# Fitting a nanobody to DNA topoisomerase IV

The binder covers a surface built mostly from beta strands, where tyrosines and aliphatic side chains lie among charged residues. The target is DNA topoisomerase IV from Bacteroidota, possibly a single domain of it. All structures and outcomes here are computed rather than measured, and real binding may differ.

Target: MRFFYLLLLLTLLSCYSTTRNCKDFKTGEFYSEVIIGDVLYKSTFSRSKNLQVEIYNKKTDSSQLRWINDCEVVFKTINPKNMAEQKDIHLKILTTTDSSYTYEYSYVGEIKKQKGIAYRVK

Starting nanobody: QLQLVESGGGLVQAGGSLRLSCTASGSAVGMGWFRQGPGKEREFVAYIDLDDGSTYYADSVKGRFTISRDNAKNTLYLQMNSLKSEDTAVYYCAAVQRRLPLLFEVWGKGTRVTVSS

This is the structural model for those sequences.
């Protein structure tokens, strides 16, 4: 009886694998929070196969998406307004739940990353 | 490349005031202040969006610190009032050159603030 419970616990731990389900987040409607200290920056975005439209503080930006693999994507700003916006962004999904993911991002080729979390909206 | 130079740090008694300055050599879309106390991680202090003037503060400084800017001098300020010993840190100016995503990519060398009891 105790061995069966121990085996069940081990199988349950296996079912809670750290495998990310990044494909579920390649399209949809989301909101994101970027935490800087104890201040939350919020944005909303829609994502389709190769396009993301993001709204922050009543401003709208669009980016072309190129998925490197299921969990990593490069953003290229559409109609960049300055030199910084001409630089591409690398984003990596770190963890997933059924309705959210954590991520890190930077300019392509940079080591220092910032982190955020995104939540699915219906 | 954008460069940031902080000034105005020094020794001040608890309850006192100090104003930090950060001069920028170019354009930014937002600027802010971070600090690193002895043996601590760098932490956020304040941010201002240079387009619409929106300000953001860490809870630990809210009501005591005020971030502002002088566009003509391209200078960011941090007015620090009611200083406490826990405000002792090296204060860093940081700048954001793109709003989406928000990235603090340019940093100054820092200015030291010491609050004595």
């Amino acid at each position: 009886m105790r061995f069966f419970y121990l085996l069940l616990l081990l199988t349950l731990l296996s079912c809670y694998s750290t495998t990310r389900n990044c494909k579920d987040f390649k399209t949809g409607e989301f909101y994101s929070e970027v935490i800087i200290g104890d201040v939350l920056y919020k944005s909303t975005f829609s994502r389709s196969k190769n396009l993301q439209v993001e709204i922050y503080n009543k401003k709208t930006d669009s980016s072309q998406l190129r998925w490197i693999n299921d969990c990593e994507v490069v953003f290229k700003t559409i109609n960049p307004k300055n030199m910084a916006e001409q630089k591409d962004i690398h984003l990596k999904i770190l963890t997933t739940t059924d309705s959210s993911y954590t991520y890190e991002y930077s300019y392509v080729g940079e080591i220092k990353k910032q982190k955020g979390i995104a939540y699915r909206v219906k | 490349q954008l460069q940031l130079v902080e000034s105005g740090g020094g020794l001040v008694q608890a309850g006192g005031s100090l104003r930090l300055s950060c001069t920028a050599s170019g354009s930014a879309v937002g600027m802010g202040w971070f600090r690193q106390g002895p043996g601590k991680e760098r932490e956020f202090v304040a941010y201002i969006d240079l387009d619409d003037g929106s300000t953001y503060y860490a809870d630990s400084v809210k009501g005591r610190f005020t971030i502002s800017r002088d566009n003509a001098k391209n200078t960011l300020y941090l007015q620090m009032n009611s200083l406490k010993s826990e405000d002792t840190a090296v204060y860093y100016c940081a700048a954001v050159q793109r709003r989406l995503p928000l990235l603090f990519e340019v940093w100054g060398k820092g200015t030291r603030v010491t609050v004595s009891s």

Residues are numbered sequentially along each chain, without an antibody scheme. Each trial is made from, and compared with, the best design so far. Only improvements are carried forward.

## 1. What does Q97E/P101G do?

Prediction: The modelled interaction gets weaker. Binder Gln97 had a backbone hydrogen bond with target Asn82, and binder Pro101 rested against target Ile89 and Tyr105. The variant cannot be placed reliably. Glycine may loosen the loop, but neither mutation is tested alone.

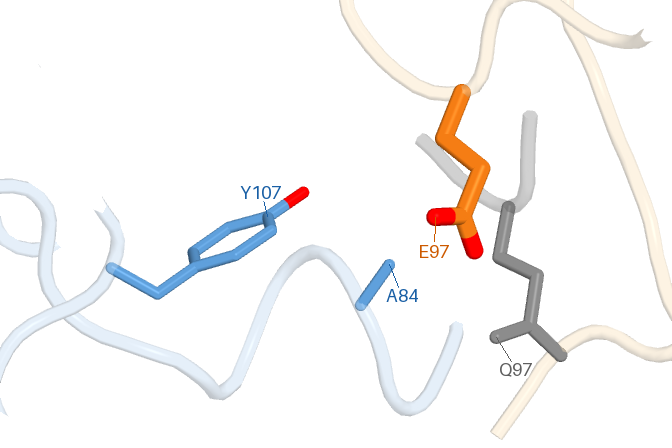
Q97E near target Ala84 and Tyr107, with the old side chain gray, the new one orange and target residues blue. In every panel, a dashed line is a polar contact in that particular model; some don't hold up in repeat predictions, and the text doesn't count them.

## 2. How does R98L/L102S fare?

Prediction: It ranks about the same and is set aside. Binder Arg98 had hydrogen bonds to target Thr77 and nearby backbone, while binder Leu102 touched target Ile36 and Tyr41. The nanobody now sits differently, which may compensate: its Leu98 meets target Tyr56, and its Ser102 hydrogen-bonds to target Tyr103.

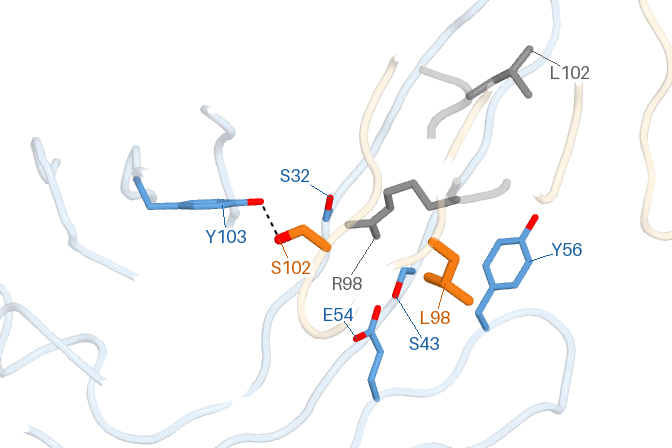
R98L/L102S near target Tyr56 and Tyr103, with the old binder laid onto the new pose.

## 3. What follows from R98S/L100I?

Prediction: This variant is expected to be a weaker binder, and its placement is uncertain. Serine probably cannot reach the hydrogen-bond partners of binder Arg98. Isoleucine also changes the shape at binder position 100, where leucine lay against target Glu54, Tyr56 and Asp61.

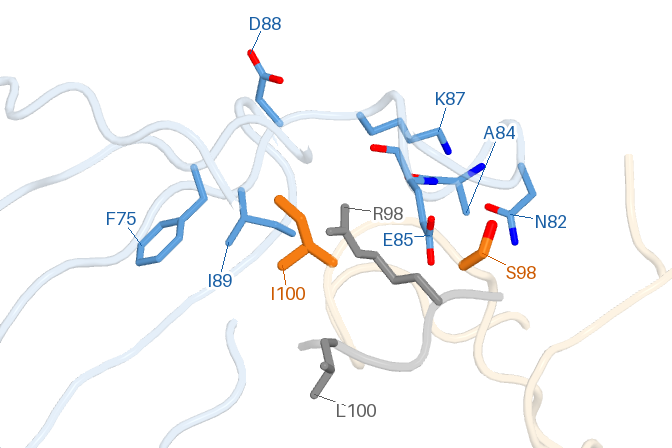
R98S/L100I laid onto the earlier pose, near target Ala84, Glu85, Lys87 and Ile89.

## 4. Does R99L matter?

Prediction: The mutation is predicted to be harmless, but is not kept. Binder Leu99 touches target Tyr56, as arginine did, and also meets target Lys59. The positive charge therefore seems dispensable here.

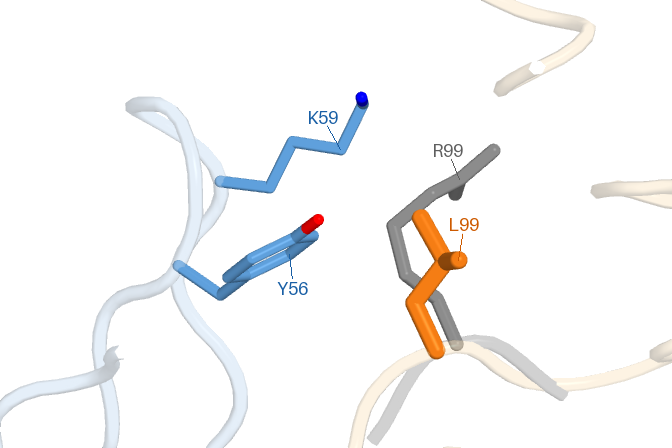
R99L beside target Tyr56 and Lys59.

## 5. What happens with L100E/P101V?

Prediction: The design ranks worse, with no dependable binding geometry. Glutamate at binder position 100 would bring negative charge toward target Glu54 and Asp61, while valine removes the backbone restraint of binder Pro101. Either could be responsible.

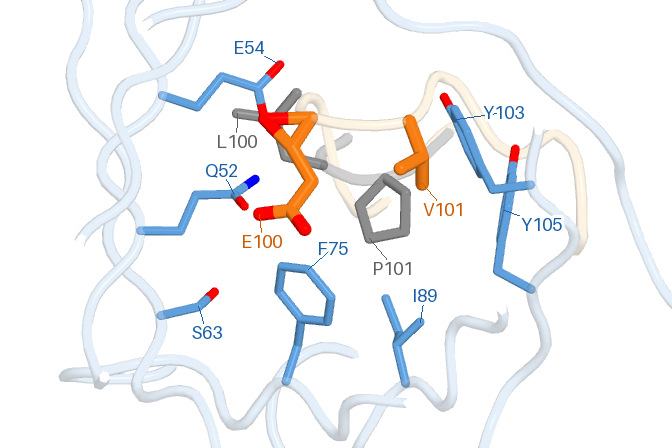
L100E/P101V near target Glu54, Phe75, Ile89 and Tyr105.

## 6. How does Y56G/L102N compare?

Prediction: Predicted affinity decreases. Binder Tyr56 covered target Val39 and Tyr41, and binder Leu102 covered target Ile36 and Tyr41. Glycine and polar asparagine would offer this hydrophobic patch less, though the new complex is too uncertain to confirm that.

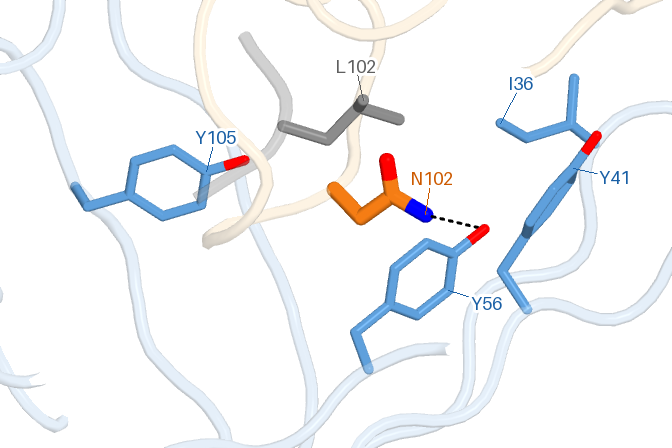
L102N near target Ile36, Tyr41 and Tyr105.

## 7. What is the effect of E105T?

Prediction: The modelled interaction gets stronger, and E105T is kept. Binder Thr105 still touches target Tyr107 but lacks glutamate's hydrogen bond to it. Binder Gln97 also loses its bond with target Asn82, and binder Arg98 its contact with target Tyr107. These losses do not explain the gain.

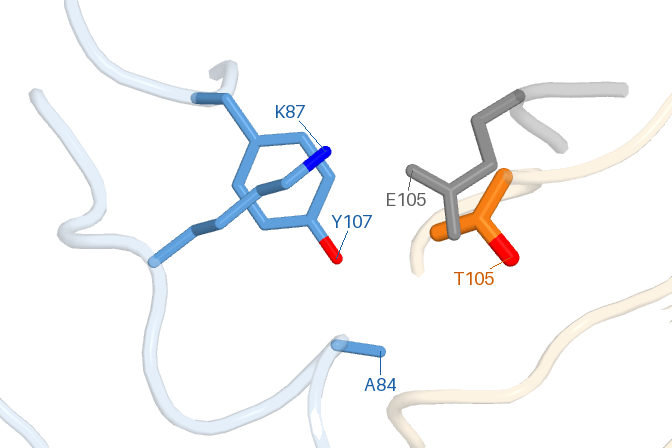
E105T near target Ala84, Lys87 and Tyr107.

## 8. What does R99W/L100A change?

Prediction: Predicted affinity increases, and both mutations carry forward. Binder Arg99 hydrogen-bonded to target Tyr41 but sat near the like charge of target Lys59. Tryptophan spreads across target Val34, Ile36, Tyr41 and Tyr56, a patch that plausibly suits its broad ring. Binder Ala100 keeps leucine's partners, while binder Tyr47 loses contact with target Tyr41.

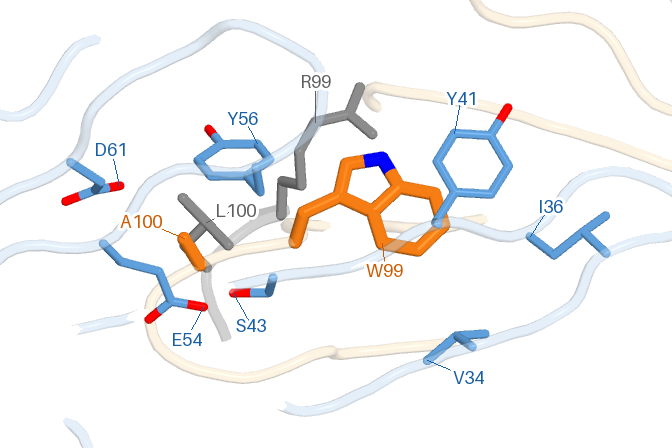
R99W/L100A among target Val34, Ile36, Tyr41, Glu54, Tyr56 and Asp61.

## 9. Does Y47W/Y56F make a difference?

Prediction: The ranking hardly moves, so neither is kept. Binder Trp47 retains contact with target Ile36 and adds a hydrogen bond to target Tyr41. Binder Phe56 meets target Val39 as tyrosine did. These aromatic exchanges seem to preserve the packing.

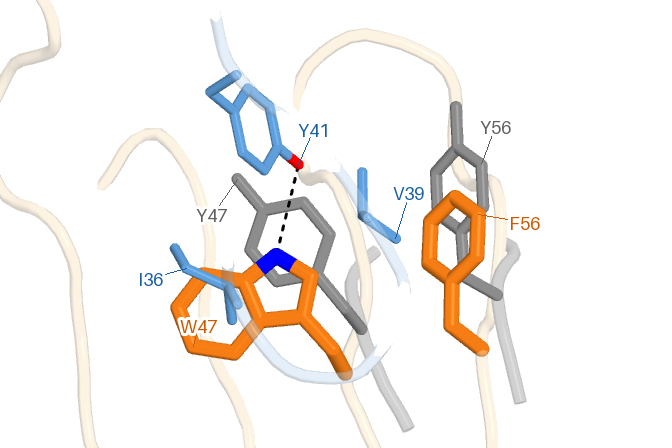
Y47W/Y56F beside target Ile36, Val39 and Tyr41.

## 10. What comes of P101K/L103K?

Prediction: The pair is predicted to be very harmful. In the best design so far, binder Pro101 lies against target Phe75 and Ile89, and binder Leu103 against target Val34. The variant has no reliable placement, perhaps because charged lysines are costly to bury at these nonpolar sites.

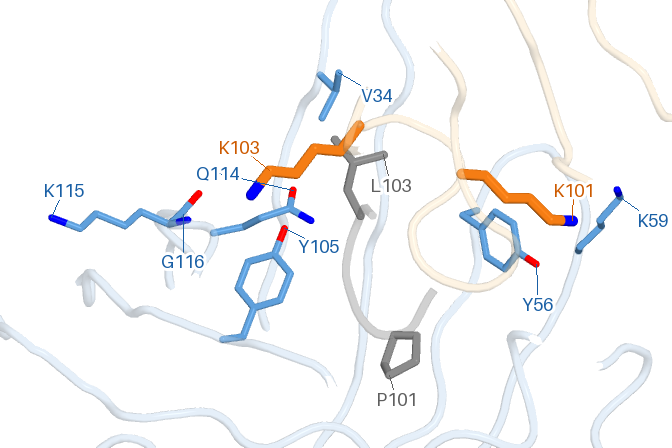
P101K/L103K laid onto the earlier pose, near target Val34, Tyr56 and Tyr105.

## 11. Where does R98H/L102V rank?

Prediction: It ranks far worse, and its position on the target is unclear. Binder Arg98 hydrogen-bonded to target Thr77 and the Ala84 backbone, while binder Leu102 had settled against target Leu91, Tyr103 and Tyr105. Both replacements are shorter and may fail to reach those partners.

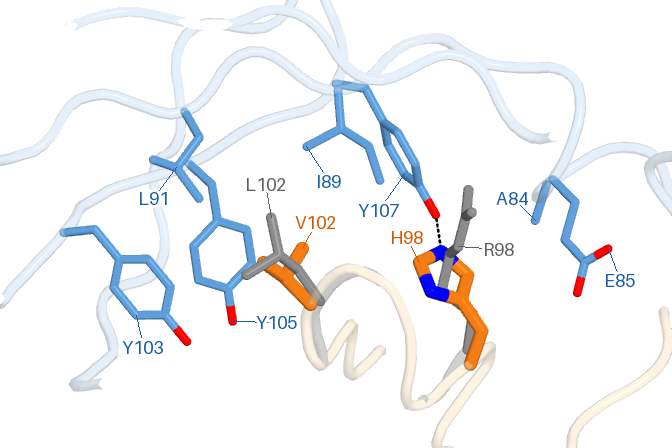
R98H/L102V near target Ala84, Leu91, Tyr103 and Tyr105.

## 12. What about R98L/P101A?

Prediction: A weaker binder is expected. The nanobody shifts, and its residue 98 trades arginine's hydrogen bonds, which a leucine side chain cannot make, for contact with target Tyr56. Binder Ala101 meets target Phe45 and Glu54 instead of Phe75 and Ile89. The new contacts apparently do not make up for the old.

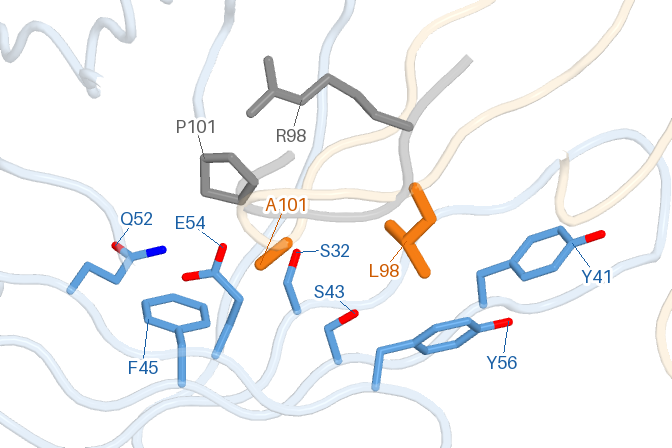
R98L/P101A near target Phe45, Glu54 and Tyr56.

## 13. How does Y47M/R98Y turn out?

Prediction: The modelled interaction gets much weaker, and no trustworthy arrangement emerges. Methionine removes the binder ring that touched target Ile36. Tyrosine probably cannot reproduce the flexible reach and hydrogen bonding of binder Arg98, though the effects cannot be separated.

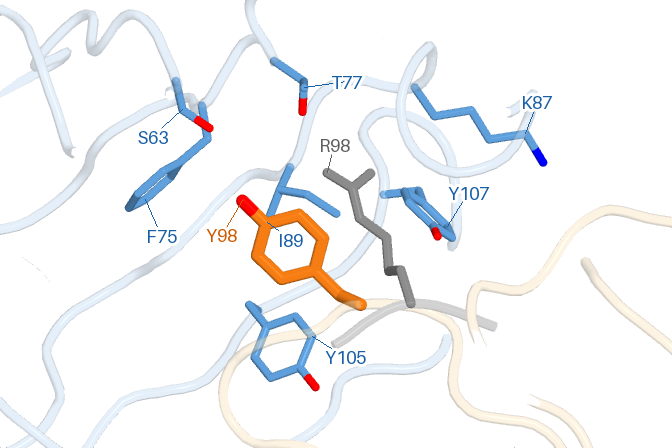
R98Y near target Thr77, Lys87 and Tyr107.

## 14. What does G30L/Q97E do?

Prediction: The pair is predicted to be helpful and is kept. Binder Glu97 preserves glutamine's hydrogen bond to target Tyr107, touches target Ala84 and forms a salt bridge with target Lys87. Binder Leu30 only grazes target Ile36 and Tyr41, where glycine had no steady contact, and binder Tyr47 gains a hydrogen bond to target Tyr41. Charge pairing may contribute, but context matters, since Q97E ranked worse alongside P101G.

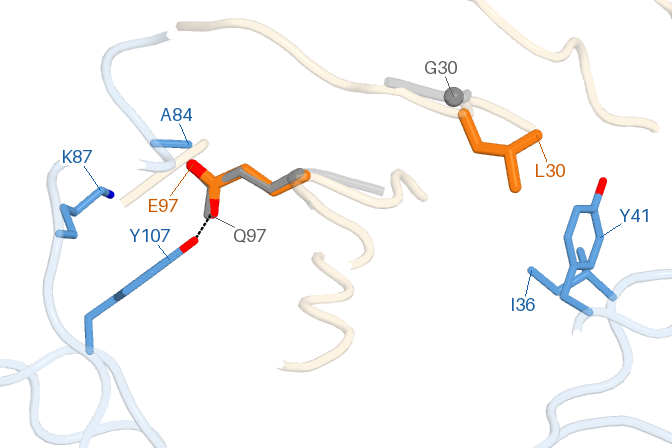
G30L/Q97E with target Ile36, Tyr41, Ala84, Lys87 and Tyr107.

## 15. How does D49E/T105E fare?

Prediction: It ranks better and becomes the best design so far. Binder Asp49 merely brushed target Asn57, whereas the longer glutamate lies against target Tyr41 and hydrogen-bonds to it. Binder Tyr47 gains a bond to the target Ile36 backbone. Binder Glu105 keeps the backbone bond with target Gln114 but loses threonine's side-chain bond. T105E reverses an earlier gain, so D49E may be responsible, but it is not tested alone.

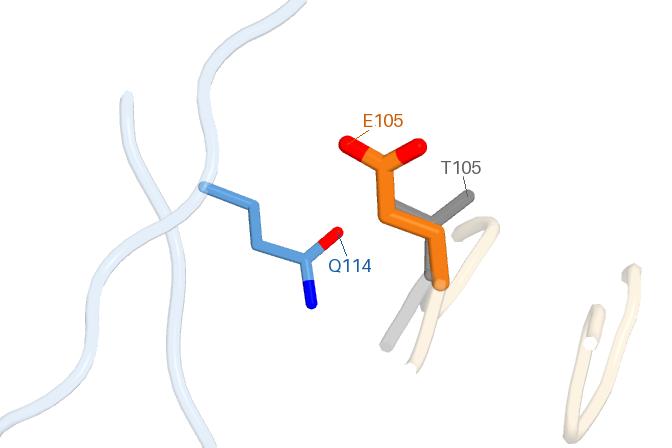
T105E beside target Gln114.

## 16. What is the effect of F104L?

Prediction: Predicted affinity decreases sharply. Binder Phe104 lay across target Ile89, Tyr105, Ser106 and Tyr107. Leucine keeps most of these partners, exchanging target Ser106 for Gln114, while binder Tyr47 loses its bond to the target Ile36 backbone. Such modest changes hardly explain the drop, although a flat ring may fit among the tyrosines better.

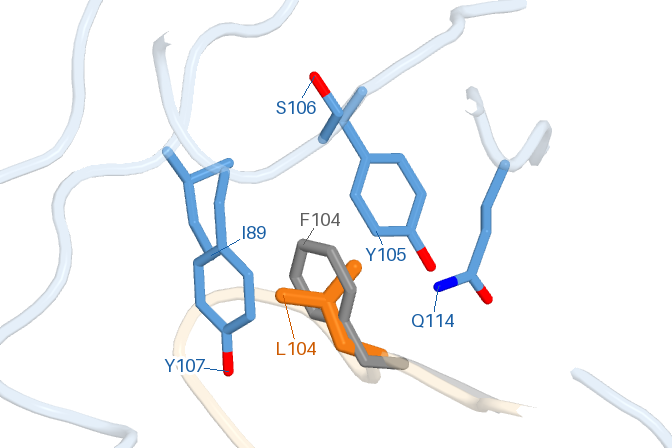
F104L among target Ile89, Tyr105, Ser106, Tyr107 and Gln114.

## 17. Does Y56V matter?

Prediction: Predicted affinity is about unchanged, and tyrosine stays. Binder Val56 still touches target Val39, suggesting that a small hydrophobic group suffices. Binder Tyr47 again loses its bond to the target Ile36 backbone, so that loss alone is unlikely to explain the previous trial.

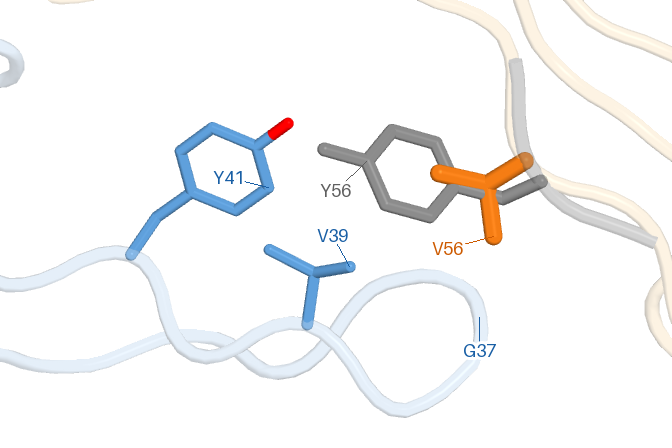
Y56V near target Gly37, Val39 and Tyr41.

## 18. What happens with Y47V/L103F?

Prediction: The design ranks worse. Binder Tyr47 touched and hydrogen-bonded to target Ile36 and Tyr41, whereas valine makes no lasting contact. Binder Phe103 keeps leucine's contact with target Val34 and its backbone bond with target Tyr105. The missing tyrosine is thus the likelier cause, though unproven.

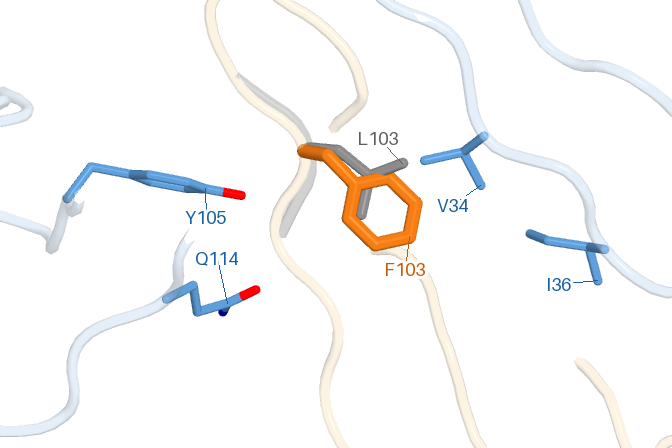
L103F near target Val34, Ile36 and Tyr105.

## 19. How does E97R/W99F compare?

Prediction: This is expected to be a much weaker binder. Binder Arg97 loses glutamate's hydrogen bond to target Tyr107 and approaches positive target Lys87, despite gaining a salt bridge with target Glu110. Binder Phe99 keeps tryptophan's partners with a smaller ring, and binder Arg98 loses its bond to the target Ala84 backbone. Repulsion and reduced coverage could both contribute.

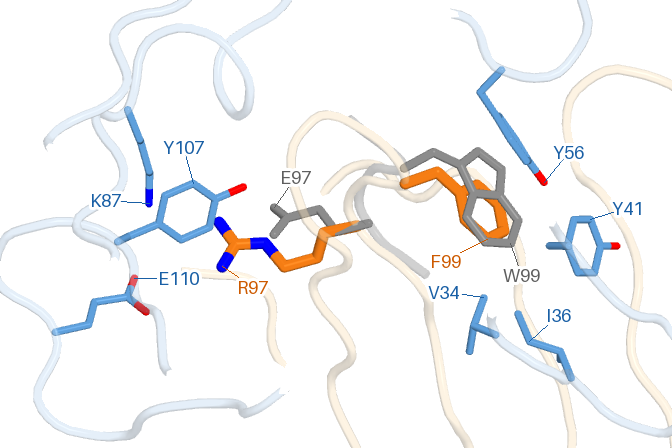
E97R/W99F with target Ile36, Tyr41, Tyr56, Lys87, Tyr107 and Glu110.

## What does this target want from a binder?

The overall best design comes from trial 15. It carries G30L/D49E/Q97E/R99W/L100A and ranks far better than the start, with moderate confidence in its predicted interface.

Final nanobody: QLQLVESGGGLVQAGGSLRLSCTASGSAVLMGWFRQGPGKEREFVAYIELDDGSTYYADSVKGRFTISRDNAKNTLYLQMNSLKSEDTAVYYCAAVERWAPLLFEVWGKGTRVTVSS

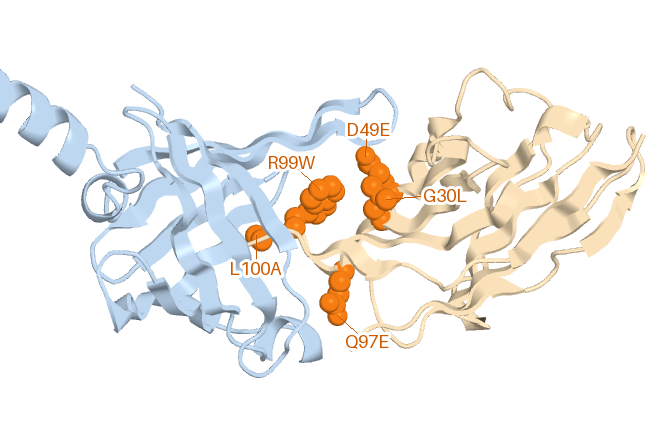
The final complex, with the target pale blue, the binder pale orange and side chains that differ from the start as orange spheres.

The predictions favor an interface carried by binder residues 97 to 105. At the loop's polar start, Glu97 hydrogen-bonds to target Tyr107, and binder Arg98 reaches target Thr77 and the Ala84 backbone. The binder then presents a hydrophobic run: broad Trp99, small Ala100, rigid Pro101, leucines at 102 and 103, and aromatic Phe104, whose importance a single mutation supports. Outside this loop, they favor an aromatic hydrogen-bond donor at binder position 47 and glutamate at 49, both facing target Tyr41. Binder position 56 tolerates a smaller hydrophobic side chain.

In the binder, the predictions disfavor leucine at 104, positive charge at 97, 101 or 103, negative charge at 100, losing the ring at 47, and replacing Pro101 or, in most cases, Arg98. Apart from F104L, these warnings rest on paired mutations, so each position's share remains an inference.